Designing a minibinder for the flagellar protein FlgN, one mutant at a time

The surface to be covered belongs to FlgN, a flagellar protein from Zetaproteobacteria; FlgN proteins are chaperones for components of the bacterial flagellum. The covered surface is mostly helical and mixes greasy and charged ground. At one end, the target's F45 and L50 sit near the basic K43. Along the middle runs a strip formed by L124, A127, W128, T131 and L135. At the other end, M24, F64, L67, L106, V107 and M110 form a greasy patch. Between these lie polar and charged residues, among them E38, R57, H61, Q117 and R123.

The binder is a 78-residue minibinder that lays two helices on this surface. In the starting design, helix 1 offers F20, F23 and L24 to the target, flanked by acids such as D12 and D14, which pair with the target's K43 and R123. Helix 2 offers L53, F60, L67, L73 and L77, with E62 and R63 adding polar contacts.

Nothing here was measured: the structures come from a prediction model, and so does every effect on binding, read from how that model scores the interface.

Each mutant is built from the reference, meaning the best design so far, and is compared with it. The starting design is the first reference.

Target sequence: MQSMSQANQQPDMGYVLQQLLQDMETSVQAQEAIIIEEREAMKIFDGDKLTNLIERRARCHSEFHELSSRCKRLIHQCNNEEKLEQVIDLYAPALADDLHSMRIDLVRRMQRLADDQLDNHVRLRAAWNVTTSILQQVGAIEMKQTYQNTYATHQVAR
Starting binder sequence: VEAELEDEDEEDFDEVIFAFIFFLLSLLERLFRSDDDDDDDSEERREEARKLLKMVKKLFLERKRGLKAVRRLAKLLA

Co-folded model of the target and the binder:
């Protein structure tokens, strides 16, 4: 037998990096679409649509966790404790301009996703806290309320 | 009409927040009107309100998890 290595030749590092960044782009596109659909579903309060979007978000979060793990493994294989920027420069210099263009675009889009989620989250959390406090006082719901007030106070104290 | 989309992103976000607040207030009003004329209808309305609040709690949880996941990956790319 022999040589399983001939069918197993190492793919070009530029190709591996390109596939990783393309997979990230696909997942970012899905999250951008979810945000738009959530805004529309909230305007008419389509509960079935919102439930479906919660499940799609959970899948996107799992994808991002897996993409982070793939990215960390690649960085550690190439050069421990360095960022993807350095891996691109060292291991795929022929494609570096294209790969960095993708990388920078993805960072900007991820920052925008984070900013949109943070702003929306804070306002919804405040409305949630007021409404659930009233509902608990009239006996309409049962909730464990201890951590929500602590987080709001802790964020200010920083 | 649809040509005004660029400005609409900021006002569209505020509109979503107001709709959410109005939904929560409507849910509260529905629960206050469950005053005692008919116990079966009152219990059914309370159960529906609990299901909607569970959905809203899931929305908050998934948005918080999404924020963490996106920040982790962005750090690796930056």
């Amino acid at each position: 037998m022999q040589s399983m290595s001939q069918a197993n030749q190492q793919p070009d590092m530029g190709y591996v990096l390109q596939q990783l960044l393309q997979d990230m782009e696909t997942s970012v596109q899905a999250q951008e679409a979810i945000i738009i659909e959530e805004r529309e579903a909230m305007k008419i309060f389509d509960g079935d649509k919102l439930t479906n979007l919660i499940e799609r978000r959970a899948r996107c979060h799992s994808e991002f966790h897996e993409l982070s793990s793939r990215c960390k493994r690649l960085i550690h294989q190439c050069n421990n404790e360095e960022k993807l920027e350095q891996v691109i420069d060292l291991y795929a210099p022929a494609l570096a301009d294209d790969l960095h263009s993708m990388r920078i675009d993805l960072v900007r889009r991820m920052q925008r996703l984070a900013d949109d989620q943070l702003d929306n989250h804070v306002r919804l959390r405040a409305a949630w806290n007021v409404t659930t406090s009233i509902l608990q006082q009239v006996g309409a719901i049962e909730m464990k309320q201890t951590y929500q007030n602590t987080y709001a106070t802790h964020q200010v104290a920083r | 009409v649809e040509a005004e989309l660029e400005d609409e992103d900021e006002e569209d976000f505020d509109e979503v927040i107001f709709a959410f607040i109005f939904f929560l207030l409507s849910l509260l009003e529905r629960l206050f009107r469950s005053d005692d004329d008919d116990d079966d209808d009152s219990e059914e309305r309370r159960e529906e309100a609990r299901k909607l609040l569970k959905m809203v709690k899931k929305l908050f949880l998934e948005r918080k998890r999404g924020l963490k996941a996106v920040r982790r990956l962005a750090k690796l790319l930056a």

1. Q: Is D7N + F23E harmful or helpful?
A: Helpful, apparently: the mutant is predicted to bind better and becomes the reference. Both residues are in helix 1. Position 7 has no steady contact with the target before or after. At position 23, phenylalanine packs against the target's F45, and glutamate still does. Nearby, the binder's L24 and L27 now reach F45 too, and F20 trades A127 for L50. These new greasy contacts may explain the gain, but the two substitutions are not tested apart.

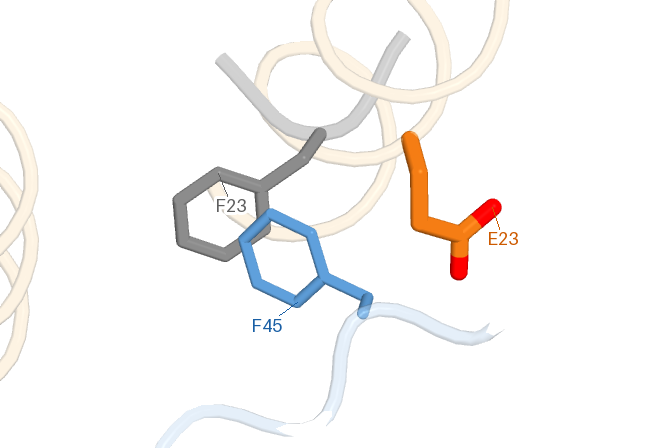
Close-up of F23E beside the target's F45, with the old side chain gray, the new one orange and the target's residue blue. Dashes in these pictures mark polar contacts in a single prediction; the discussion ignores those that don't recur across predictions.

2. Q: State how the E2D + L24A substitution alters the interaction between the binder and the target.
A: The interaction is diminished, according to the prediction, and the reference stays as it was. E2, near the start of the chain, touches nothing steadily, and neither does D2. L24, in helix 1, packs on the target's F45 and T131; alanine keeps only faint contact with T131 and L135. Alanine is probably too small to fill leucine's place, although the pair was tried together.

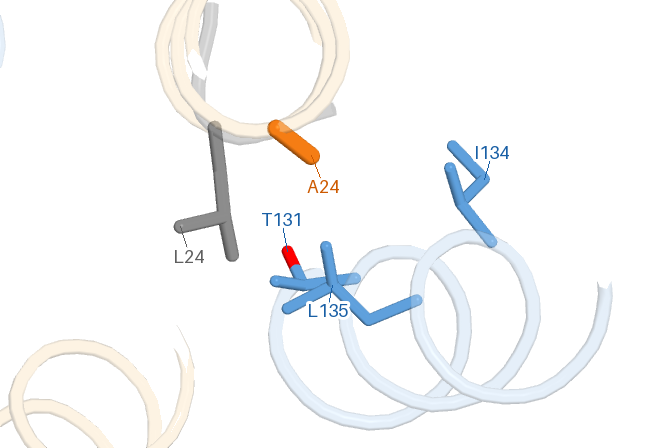
Close-up of L24A near the target's T131, I134 and L135, with the old binder laid onto the new pose.

3. Q: If L52K went into the binder, would the complex with the target be more or less stable?
A: Less stable, by the model's estimate, so the reference is kept. L52 is in helix 2 and packs on the target's F45. Lysine still packs there, but two hydrogen bonds made by the binder's backbone disappear, from L53 to W128 and from F60 to H121. A likely reason is that a charged side chain suits the greasy ground around F45 less well than leucine does.

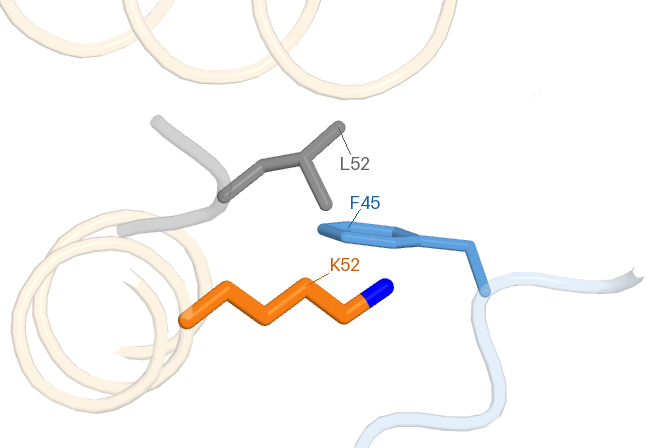
Close-up of L52K beside the target's F45.

4. Q: I'd be very thankful if you could tell me whether the E62K variant loses or gains affinity relative to the reference.
A: It loses affinity, the model predicts, and is not carried forward. E62, in helix 2, packs on the target's R57, A58 and H61 and hydrogen-bonds to H61. Lysine gives all of that up and packs on I54 instead. The reversal of charge is the probable cause, since an acid suits a spot beside the basic R57 and a lysine does not.

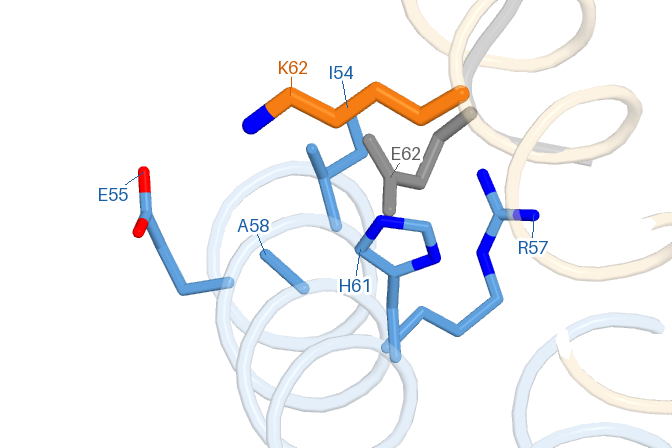
Close-up of E62K among the target's I54, E55, R57, A58 and H61.

5. Q: Is F20M + R65Y harmful or helpful?
A: Harmful, apparently, and by a large margin in the prediction; the reference stands. F20, in helix 1, packs on the target's M42, F45, L50 and L124, while R65, in helix 2, only grazes H61. The model cannot place this mutant on the target reliably, so its new contacts can't be read. Losing the broad aromatic ring of F20 may matter more than losing R65, but the pair doesn't settle it.

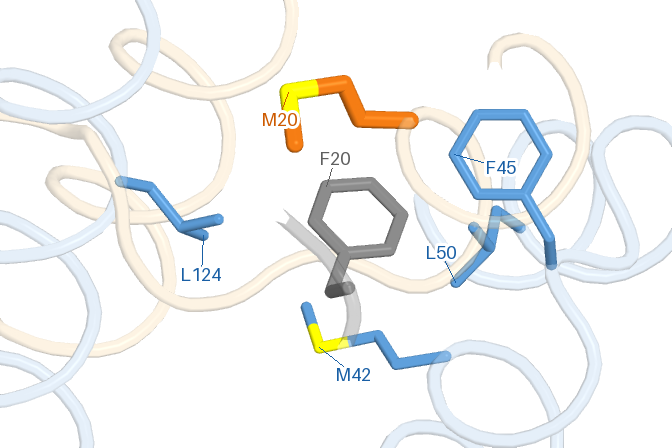
Close-up of F20M near the target's M42, F45, L50 and L124, with the variant laid onto the earlier design's pose.

6. Q: State how the L25F + F60Q substitution alters the interaction between the binder and the target.
A: It leaves the predicted interaction about unaltered, and the reference is kept. In helix 1, L25 packs on the target's T131, and phenylalanine packs on I134 instead. In helix 2, F60 packs on H121, L124, R125 and W128. Glutamine keeps the first three, loses W128 and adds a side-chain hydrogen bond to H121; the backbone's own bond to H121 remains. The new polar contact may offset the lost aromatic one.

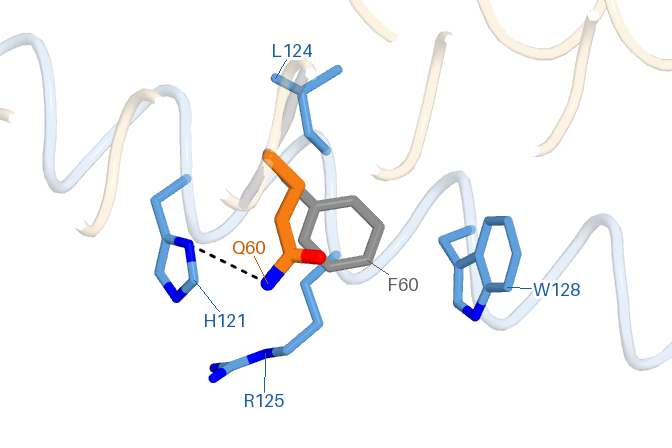
Close-up of F60Q among the target's H121, L124, R125 and W128.

7. Q: If L27Y + L77K went into the binder, would the complex with the target be more or less stable?
A: Far less stable, in the model's view, and the reference does not change. L27, in helix 1, packs on the target's F45. L77, near the end of helix 2, packs on M24, L84, R103, L106, V107 and M110. No trustworthy placement of this mutant emerges, so nothing can be said of its new contacts. Putting lysine's charge into the greasy patch around L77 is a plausible cause, though L27Y may contribute.

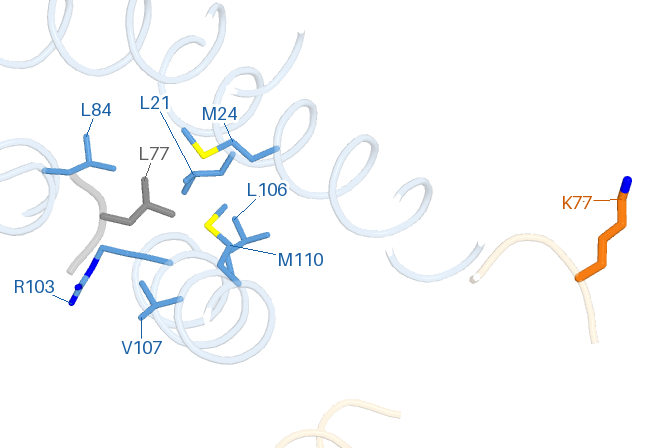
Close-up of L77K near the target's L21, M24, L84, R103, L106, V107 and M110, with the variant laid onto the earlier design's pose.

8. Q: I'd be very thankful if you could tell me whether the L24F + E62I variant loses or gains affinity relative to the reference.
A: It loses affinity, and a great deal of it, by prediction; the reference stays. Phenylalanine at position 24 still packs on the target's F45 and T131, as leucine does. Isoleucine at position 62 keeps contact with R57 but loses A58, H61 and the hydrogen bond to H61. An uncharged, greasy side chain cannot replace the acid there, which probably accounts for part of the loss. The share due to L24F is unknown.

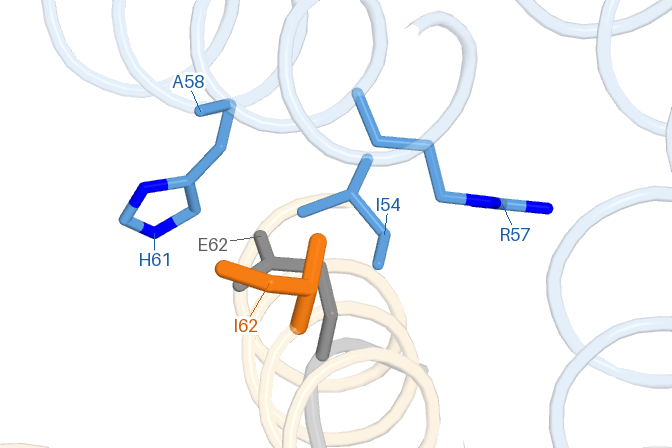
Close-up of E62I near the target's I54, R57, A58 and H61.

9. Q: Is F20R + L24T harmful or helpful?
A: Harmful, apparently: binding is predicted to be weaker, and the reference is retained. Arginine at position 20 gives up F20's packing on the target's M42, F45, L50 and L124 and only brushes K43 and I44. Threonine at position 24 finds no steady partner where leucine packs on F45 and T131. Both changes put polar side chains against greasy ground, and the new arginine also lies near the basic K43, so charge and polarity probably both count against the pair.

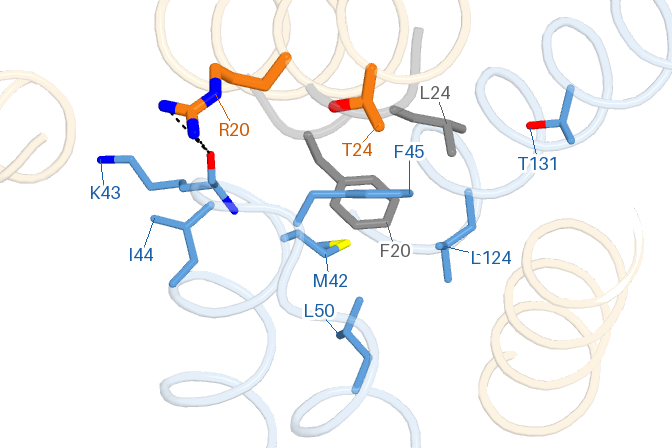
Close-up of F20R and L24T near the target's M42, K43, I44, F45, L50, L124 and T131.

10. Q: State how the L77V substitution alters the interaction between the binder and the target.
A: The interaction is left about as it was, the model predicts, so the reference is unchanged. Valine still packs on the target's M24, L84, R103, V107 and M110, and the binder's backbone keeps its hydrogen bond to R103. Only the contact with L106 goes. Valine is smaller than leucine but just as greasy, which probably explains why so little changes.

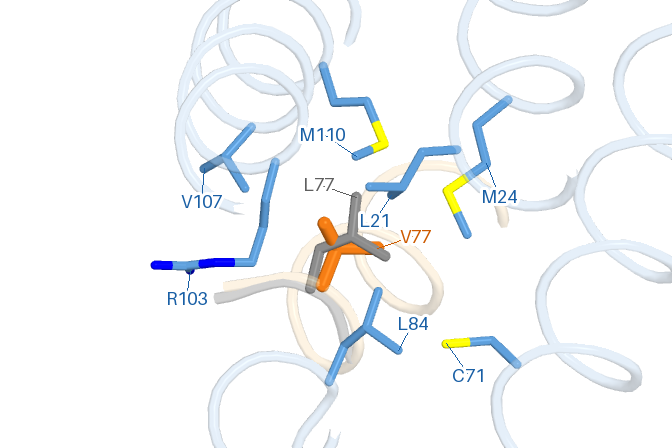
Close-up of L77V among the target's L21, M24, C71, L84, R103, V107 and M110.

11. Q: If E6S + E8T went into the binder, would the complex with the target be more or less stable?
A: About equally stable, on the model's reckoning, and the reference is kept. Both positions are near the start of helix 1. E6 has no steady contact with the target, and neither does S6. E8 only skims the target's R39, and T8 loses even that. With so little contact to begin with, removing two acids here probably costs little.

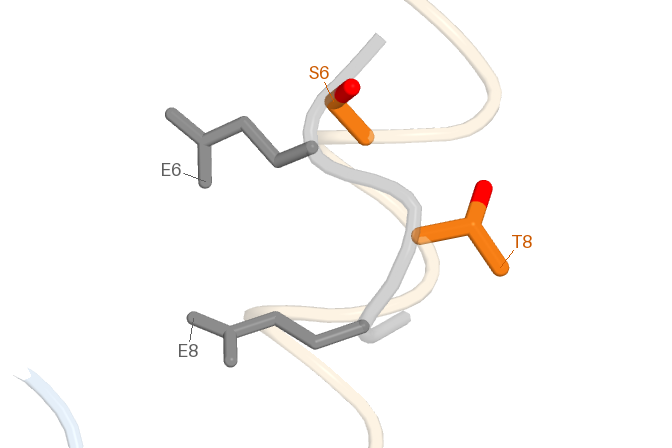
Close-up of E8T and E6S, with the old binder laid onto the new pose and no target residue near enough to be drawn.

12. Q: I'd be very thankful if you could tell me whether the V70T variant loses or gains affinity relative to the reference.
A: It gains affinity, according to the prediction, and becomes the new reference. V70, in helix 2, packs on the target's F64 and M110. Threonine keeps both contacts, adds packing on A114 and forms a hydrogen bond to Q117. Threonine is close to valine in size but carries a hydroxyl group, so the likely reason is that it satisfies a polar neighbor without giving up the greasy ones.

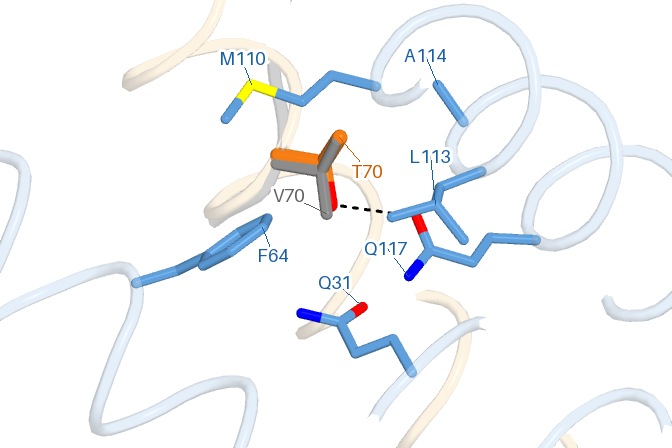
Close-up of V70T among the target's Q31, F64, M110, L113, A114 and Q117.

13. Q: Is R46K + A78S harmful or helpful?
A: Helpful, apparently: the pair is predicted to improve binding and is carried forward in the reference. At the start of helix 2, R46 packs on the target's A140, and lysine does the same. At the end of the chain, A78 lightly touches K83, E85, R103 and V107, and so does serine. Elsewhere, the binder's R50 gains packing on A140, while K64 loses H121. These contacts don't really explain the gain, nor do they show which substitution matters.

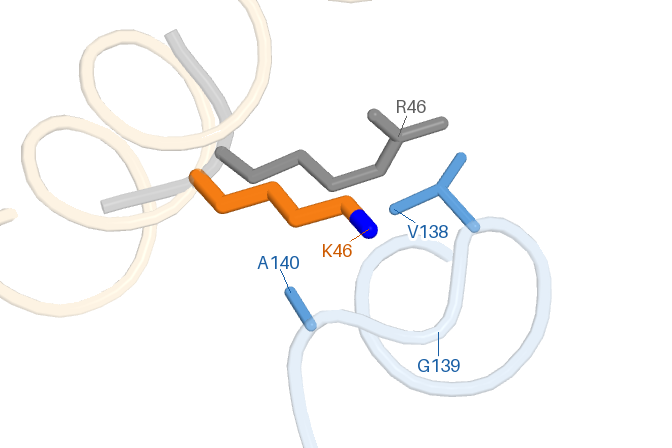
Close-up of R46K near the target's V138, G139 and A140.

14. Q: State how the R63P substitution alters the interaction between the binder and the target.
A: The interaction is diminished, the model predicts, and the reference is left as it was. R63, in helix 2, forms a salt bridge with the target's E38 and packs on Q117 and L124, although it also sits close to the like-charged R57. Proline packs on Q117 and N120 but has no charge to offer E38. The lost salt bridge is the likeliest reason visible in the contacts, and it seems to outweigh any relief from R57.

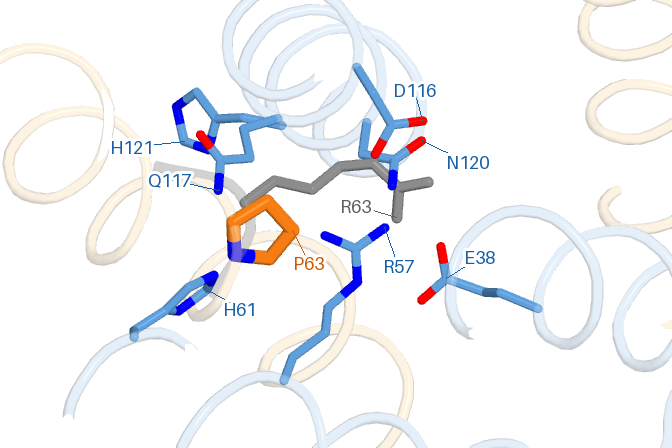
Close-up of R63P among the target's E38, R57, H61, D116, Q117, N120 and H121.

15. Q: If A49Q went into the binder, would the complex with the target be more or less stable?
A: Far less stable, as the model sees it, so the reference remains. A49, in helix 2, packs on the target's L135. Glutamine has no steady contact with the target at all, and the binder's L28 loses T131 as well. Glutamine is both larger and more polar than alanine, which probably makes it a poor neighbor for a leucine.

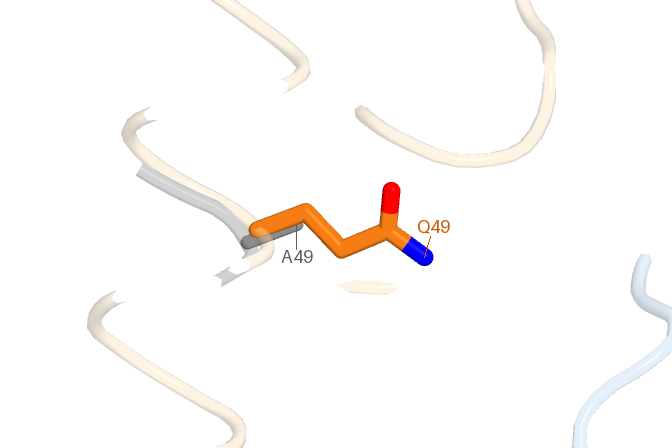
Close-up of A49Q, with the old binder laid onto the new pose and no target residue near enough to be drawn.

16. Q: I'd be very thankful if you could tell me whether the L25F variant loses or gains affinity relative to the reference.
A: Neither gain nor loss to speak of, by prediction, and the reference is kept. L25, in helix 1, now makes only light contact with the target's V130 and I134. Phenylalanine packs on A127 and V130. One greasy side chain replaces another, so the small effect is unsurprising, and the added contact seems to bring no clear benefit.

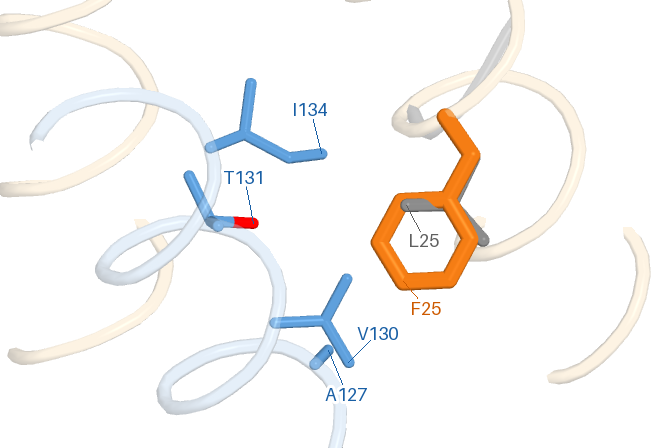
Close-up of L25F near the target's A127, V130, T131 and I134.

17. Q: Is F13A harmful or helpful?
A: Neither, apparently: predicted binding is about the same, and the reference stays. F13, in helix 1, packs on the target's R39. Alanine only grazes R39 and N120. Losing a whole aromatic ring with so little effect suggests that F13 contributes little here, perhaps because its main partner is a charged residue and not a greasy one.

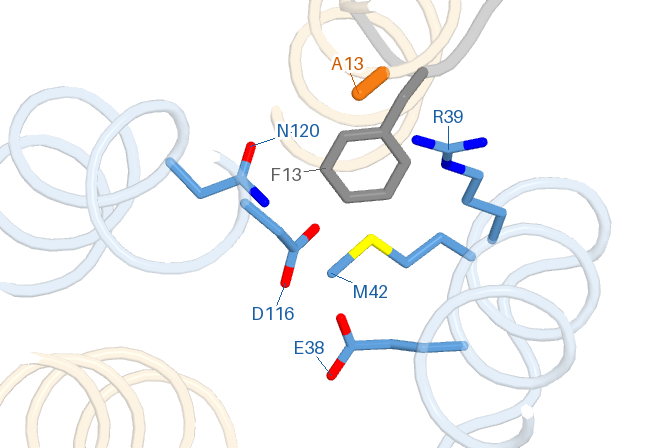
Close-up of F13A near the target's E38, R39, M42, D116 and N120.

18. Q: State how the L67Y + A74V substitution alters the interaction between the binder and the target.
A: It leaves the interaction about unaltered in the prediction, and the reference is not replaced. Both residues are in helix 2. Tyrosine at position 67 packs on the target's A114 and L118 as leucine does, and the backbone there still hydrogen-bonds to Q117. Valine at position 74 packs on M110, as alanine does. The same partners are kept throughout, which fits the flat result.

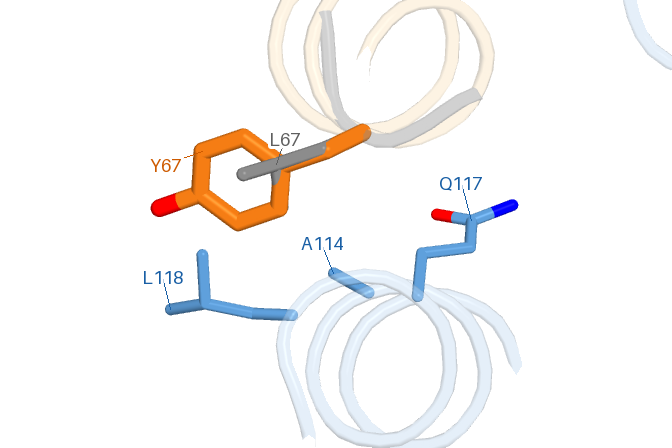
Close-up of L67Y near the target's A114, Q117 and L118.

The best design overall is therefore the reference from mutant 13, which carries D7N, F23E, R46K, V70T and A78S. It is predicted to bind far better than the starting design, though whether it binds in reality is unknown.

Final binder sequence: VEAELENEDEEDFDEVIFAFIFELLSLLERLFRSDDDDDDDSEERKEEARKLLKMVKKLFLERKRGLKATRRLAKLLS

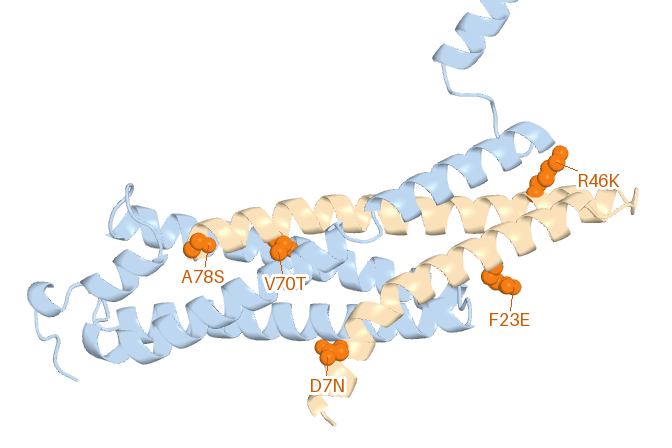
The whole final complex, with the target pale blue, the binder pale orange and the side chains that differ from the start shown as orange spheres.

What does this target want from a binder? Around its F45, L50 and L124, the predictions favor greasy side chains from the binder at positions 20, 24 and 52. Lysine at 52 is unfavorable on its own. Every change tried at 20 or 24 also scores worse, though always with a partner substitution, so the blame there is shared. Position 23 is an exception beside F45, since glutamate is accepted there as part of a successful pair.

Near the target's L135, position 49 calls for something small, and alanine serves far better than glutamine. Beside R57 and H61, position 62 favors an acid: lysine does worse alone, and isoleucine does much worse in a pair. Position 63 favors a positive charge to meet E38.

At the far end, position 77 should stay greasy. Valine does about as well as leucine, while lysine appears only in a pair that fails badly. Position 70 gains from threonine, which combines greasy contact with a hydrogen bond to Q117. Positions 13 and 25 tolerate the changes tried, and the paired results suggest that 6, 8, 60, 67 and 74 do too.

Overall, the predictions favor keeping charge out of the greasy patches, matching charges where the target offers them, and adding a polar group where it can reach a partner without costing greasy contact.